# Tuning a nanobody against a bacterial CopG domain protein

The starting design was a 115-residue nanobody lying across a largely helical, acidic face of its target, a bacterial ribbon-helix-helix protein with a CopG domain. All structures and outcomes here are computational predictions, and the estimated effects on binding have not been measured by experiment.

Target: MPSRHLSVRIADATFRRLQQRSEALGQPRSRLAERFLDEGLRMEEHPGIVFRPGPAGRRPAIVNGPDVWEVIGVFRELDASGEEAIGETAELTGLDGRQVRAAVRYYADFRREIDEWIERARAEADRAEQDFKRRQTVLA

Starting nanobody: QVQLQESGGGLVQPGGSLRLSCAASGSDFSRAHFGWYRQPPGKQREWVATILKSGGTFYADSVKGRFAISRDNAKNTVYLQMNDLKPEDTAVYYCNAVEGLINSWGQGTQVTVSS

Predicted starting complex, target first:
């Protein structure tokens, strides 16, 4: 992944906050700063989207809601389009229409990233199902 | 118009398991998506899980790894397998069916998790 050098002066209080976060998360300050810049720019462009940690990695999510890939996974499988698809997705994910639209707008800008999340989740679900079936055969 | 009837609720100890059923009638089951919601005492109804007509499943963070939604098209029934139950899972559980713009709800079944 190509990278560029960035040099910036920041307030001492901001630097201390970055250092405290770096120690709490066990991550180098430079990596954490890059993450905050990238995520900050994305959140500025996509109101209602946040980033959170998880077992499969950090990912975009609806604030107080499901992950973006989960919402898009539902949205893409519907026969409906336009406002009907928004409404159906909202009912199926416990969201309102504005939240679903936020996920769809994020998807429009980061389609490859979200498609990869969906494919990864499908592969993990397939492995879990096969493991469950294998155990059911032994326990029968 | 889809008619829905939940069953399988009851009293269970923490760490226990229950399987909820949602029997559907009056419409083509295979063309609908289904979900489970719950309403804890004194709180708003919250989403629990969804199963699409394709079979794809989705879960709220609070139940991932503990609950499993499934559907049996031959029996026109949706299930929610609930494992490792916690007091916080105490609620009335509702299923719903979504087909186009139609959203149908069942009457609910009570799940109580207490020692």

Residues are numbered sequentially along each chain, without an antibody numbering scheme. The nanobody's CDR2 loop covered the target from E70 to D79, and CDR3 met the target's E84, E88, E91 and L92. The nanobody's H33, Y37, W47 and T50 gathered around the target's E91 and L92, while its D61 and K64 formed salt bridges with the target's R52 and E70, respectively.

Each design made one replacement in the template, meaning the best nanobody so far, and was compared with it.

## L52→D

In CDR2, L52 rested against the target's V74 and E77. The calculation disfavored aspartate here, and no reliable pose emerged. A negative charge probably suited neither the nonpolar valine nor the acidic glutamate.

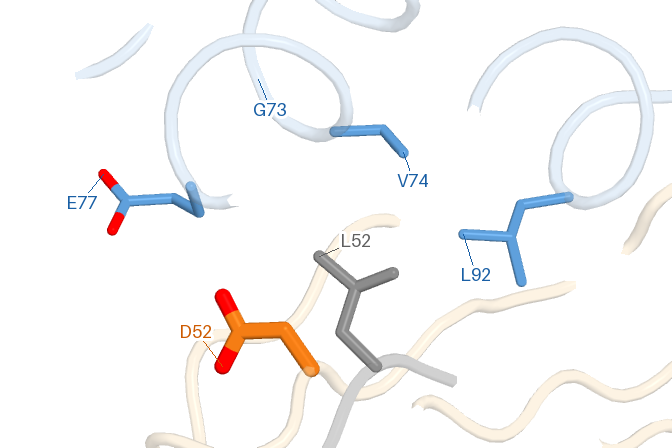
L52→D beside target V74 and E77, with the old side chain gray, the new one orange and target residues blue. Here and below, any dashes link polar atoms that lie close in one sampled model; the text counts only contacts that most of the models share.

## G100→R

G100, in CDR3, made a backbone hydrogen bond to the target's E88. Arginine was strongly favored by the calculation, and this design became the template. R100 only grazed E88 in this model, but the nanobody's W47 gained packing on target L92, and its L101 gained a backbone bond to E88. Positive charge may have complemented the acidic surface, although no salt bridge appeared.

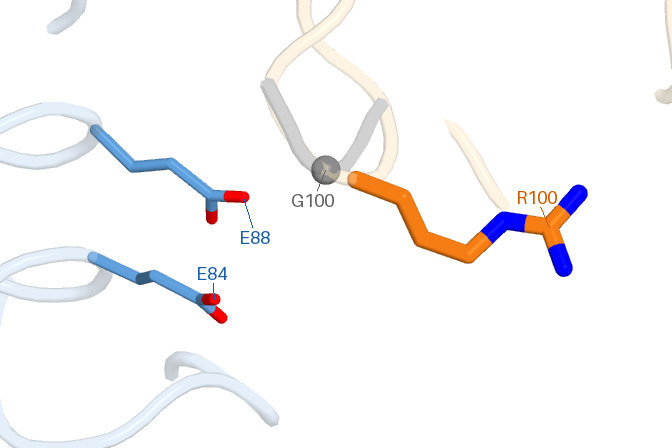
G100→R near target E84 and E88.

## L52→S

Serine replaced the leucine that lay on the target's V74 and E77. The calculation strongly disfavored it and gave no dependable pose. So small and polar a side chain likely left V74 uncovered.

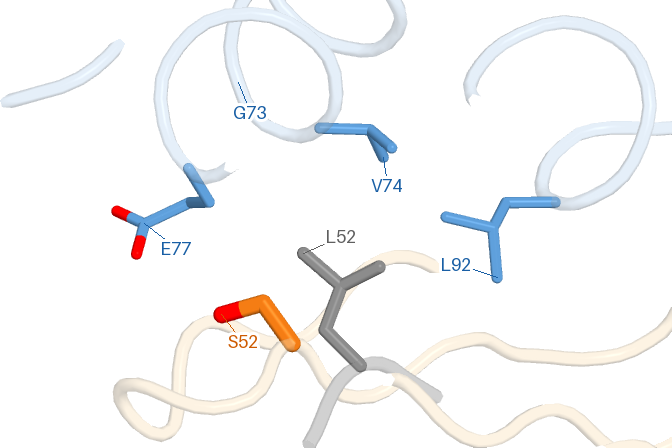
L52→S near target V74 and E77.

## L52→I

This design swapped the leucine touching target V74 and E77 for its isomer. It was heavily disfavored. Isoleucine kept E77 but lost V74, and the nanobody's W47 lost its packing on target L92. Isoleucine branches closer to the backbone, so shape apparently mattered as well as hydrophobicity.

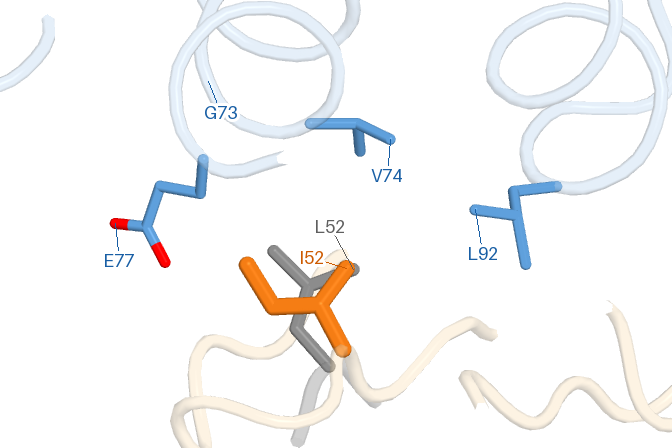
L52→I beside target V74 and E77.

## L52→H

Histidine put a ring where L52 met the target's V74 and E77. The calculation came out strongly against it, leaving the pose uncertain. A flat, polar ring was probably a poor substitute for leucine's nonpolar fork.

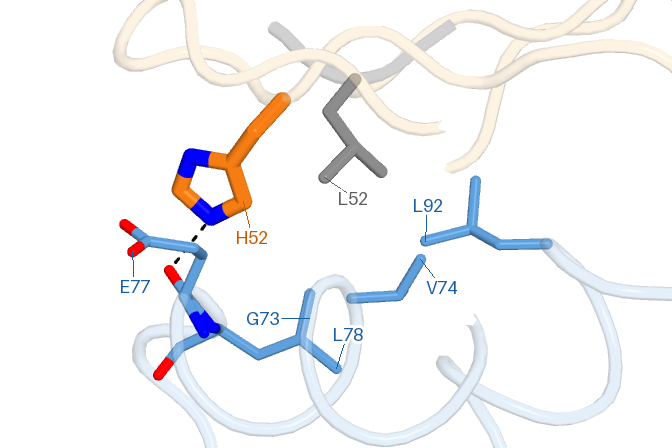
L52→H among target V74, E77 and L78.

## T50→L

T50, in CDR2, both packed against the target's L92 and hydrogen-bonded to its backbone. Leucine was sharply disfavored, with no trustworthy pose. It removed the bonding hydroxyl and added bulk, and either change could have been responsible.

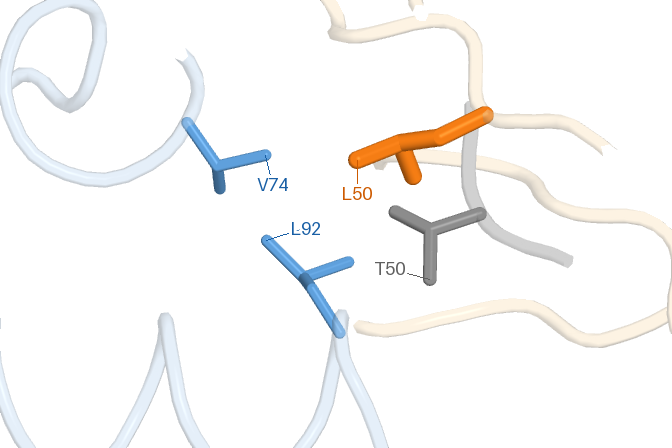
T50→L near target V74 and L92.

## F58→Y

The ring of F58, in CDR2, lay over the target's E70, G73 and V74. The calculation favored tyrosine, which joined R100 in the template. Y58 packed on E70 and V74, and the nanobody's N103 regained packing on target E91. The added hydroxyl may have suited the polar surroundings, but it showed no hydrogen bond to explain the gain.

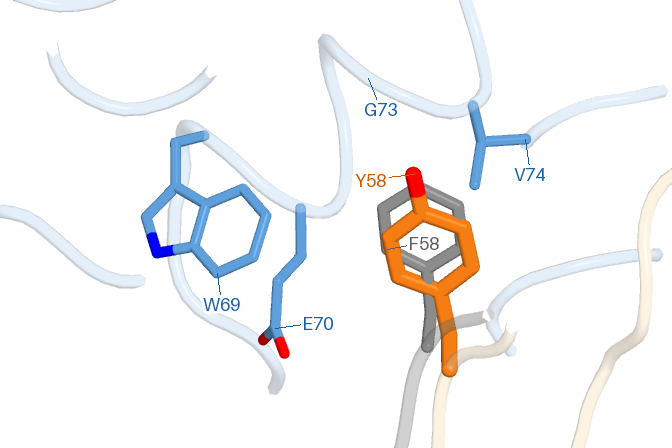
F58→Y over target E70, G73 and V74.

## R100→H

In the current template, R100 made a backbone hydrogen bond to the target's E88. The calculation rated histidine about equal, so arginine stayed. H100 kept that bond and added one to target E84, suggesting that another sizable hydrogen-bond donor could serve beside these acids.

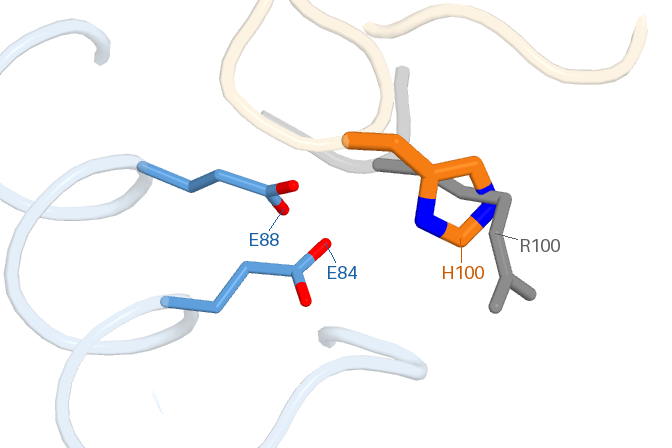
R100→H near target E84 and E88.

## R100→A

Alanine trimmed R100, whose backbone bonded to target E88, down to a methyl group. This was strongly disfavored, even though the bond survived. The side chain therefore seemed to matter, perhaps through polar or longer-range electrostatic effects that direct contacts did not capture.

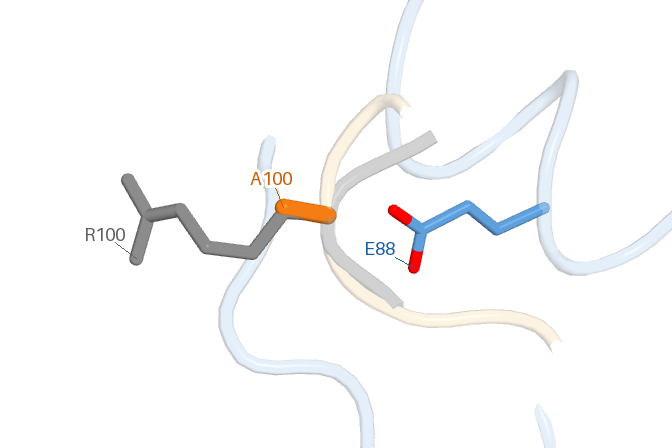
R100→A beside target E88.

## L101→M

L101, in CDR3, packed against the target's E84 and E88 and bonded to E88 through its backbone. Methionine was neither favored nor disfavored, and leucine remained. M101 preserved those contacts and also reached target G87, but extra packing on this mostly charged patch apparently added little.

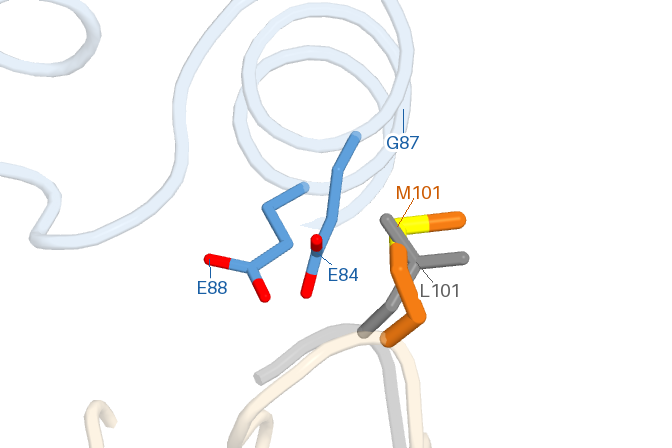
L101→M against target E84, G87 and E88.

## H33→K

H33, in CDR1, sat against the target's L78 and L92. Lysine was disfavored by the calculation. It touched both leucines and formed a salt bridge with target E88, but the nanobody's L101 lost its backbone bond to that glutamate. The lysine may have competed with CDR3 for E88.

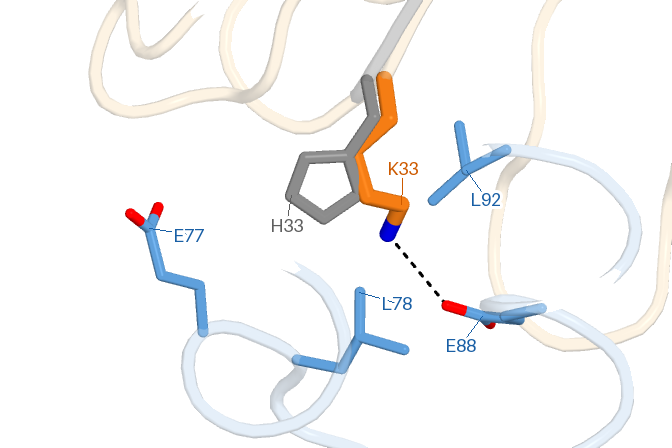
H33→K among target L78, E88 and L92.

## V98→L

In CDR3, V98 nestled against the target's E88 and L92. The calculation strongly disfavored leucine. L98 kept both contacts and added target E91, while the nanobody's Y58 gained a hydrogen bond to target E77. These additions did not explain the setback, though the larger side chain may have strained the fit.

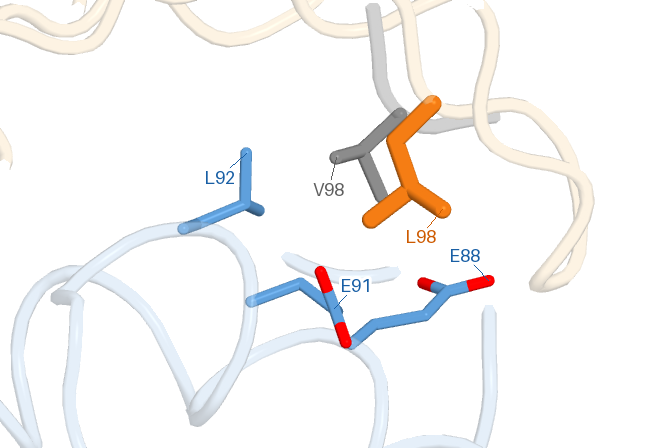
V98→L beside target E88, E91 and L92.

## L52→R

This replacement brought a positive charge to the nanobody's position 52, where leucine touched target V74 and E77. It was heavily disfavored, and no convincing pose was found. Any attraction to E77 presumably failed to make up for losing leucine's compact fit.

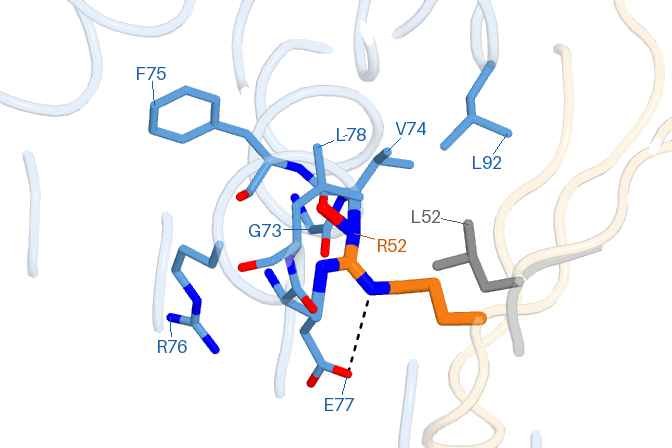
L52→R near target V74, E77 and L78.

## L52→N

Asparagine offered a polar side chain of similar outline to the leucine on target V74 and E77. The calculation strongly disfavored it and could not place the nanobody with confidence. Shape without nonpolar character seemed insufficient.

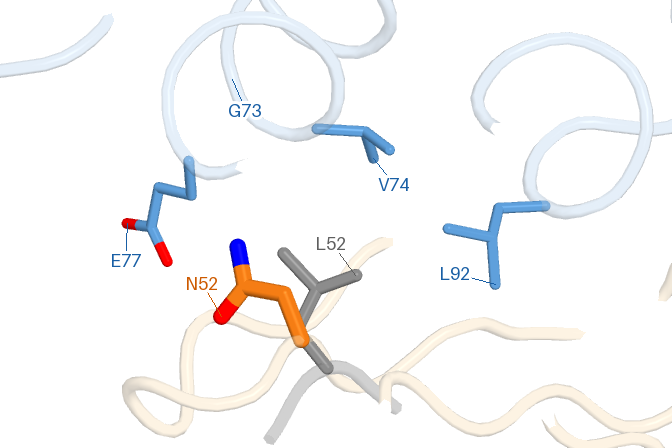
L52→N near target V74 and E77.

## L101→G

Glycine removed the side chain with which L101 packed on target E84 and E88, alongside its backbone bond to E88. The calculation favored this design, making it the template, with R100 and Y58 retained. Only the backbone bond remained at this position. The packing was apparently dispensable, and glycine's flexibility may have let the loop settle more comfortably.

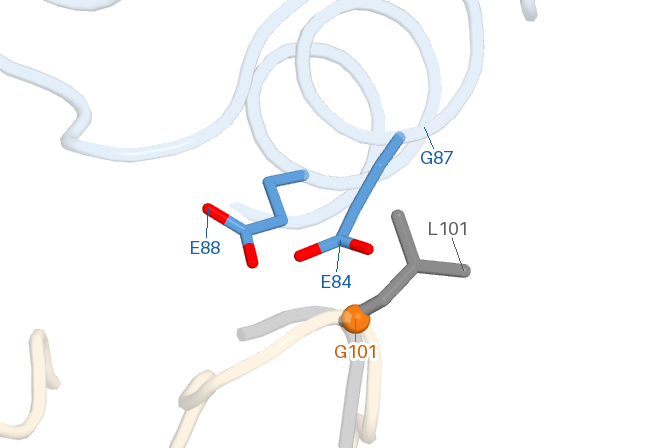
L101→G near target E84, G87 and E88.

## V98→T

Threonine exchanged one methyl of V98, which packed on target E88 and L92, for a hydroxyl. The replacement was sharply disfavored. T98 made only faint contact with either residue, and the nanobody's Y37 lost the packing and hydrogen bond it had by then acquired with target G94. The site likely needed a fully nonpolar side chain.

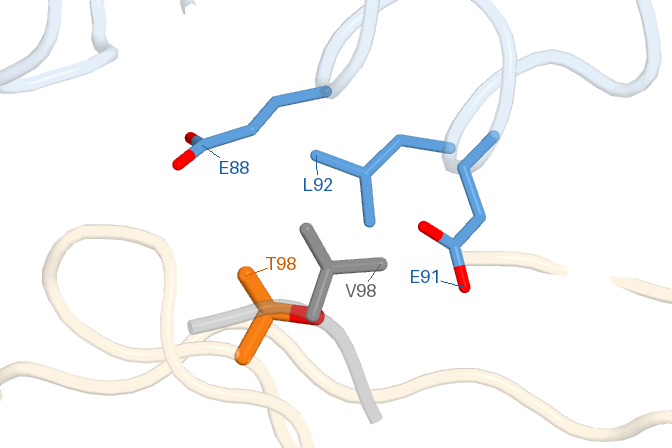
V98→T beside target E88 and L92.

## V98→Y

Tyrosine placed an aromatic ring where V98 met the target's E88 and L92. The calculation went strongly against it. Y98 touched both, but three other nanobody contacts vanished: Y37's bond to target G94, W47's packing on L92 and R100's backbone bond to E88. The ring probably pushed its neighbors out of position.

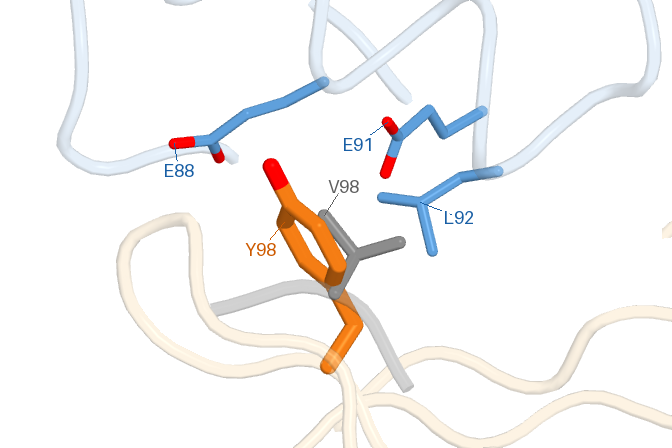
V98→Y against target E88 and L92.

## G101→P

G101 contacted the target's E88 through a backbone hydrogen bond. Proline was disfavored, and glycine stayed. P101 made no consistent target contact, while neighboring R100 traded its backbone bond to E88 for packing and a salt bridge with target E84. Proline is rigid and lacks a backbone NH, which likely disrupted the loop's hold on E88.

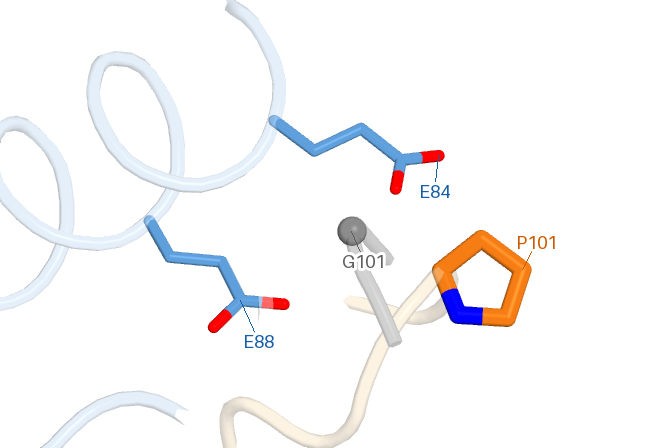
G101→P near target E84 and E88.

## The final design

The best design carried F58→Y + G100→R + L101→G. The calculation strongly favored it over the starting nanobody, and its interface was predicted with confidence.

Final nanobody: QVQLQESGGGLVQPGGSLRLSCAASGSDFSRAHFGWYRQPPGKQREWVATILKSGGTYYADSVKGRFAISRDNAKNTVYLQMNDLKPEDTAVYYCNAVERGINSWGQGTQVTVSS

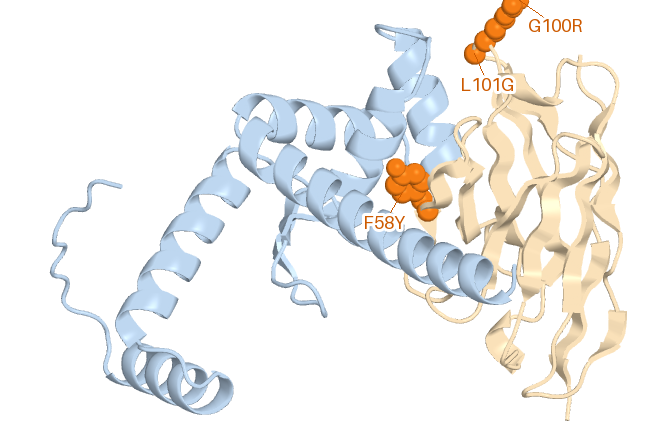
The final complex, with the target pale blue, the nanobody pale orange and the changed side chains as orange spheres.

## What this target wants from a binder

The predictions favored a closely fitted core around the target's V74 and L92. On the nanobody, that meant leucine at 52, compact nonpolar valine at 98, threonine at 50 to bond with L92's backbone, and histidine over lysine at 33. At 58, tyrosine was preferred to phenylalanine. The nanobody's Y37, W47, K53, S54, D61, K64 and N103 supplied further contacts but were never varied.

Beside the target's E84 and E88, the predictions favored arginine or histidine at nanobody position 100 and glycine at 101, with both backbones bonding to E88. They argued against glycine or alanine at 100, proline at 101, and changes of size, branching or polarity at 52 and 98. Extra contacts alone were a poor guide, since both designs that gained a salt bridge lost a backbone bond to E88 and were disfavored.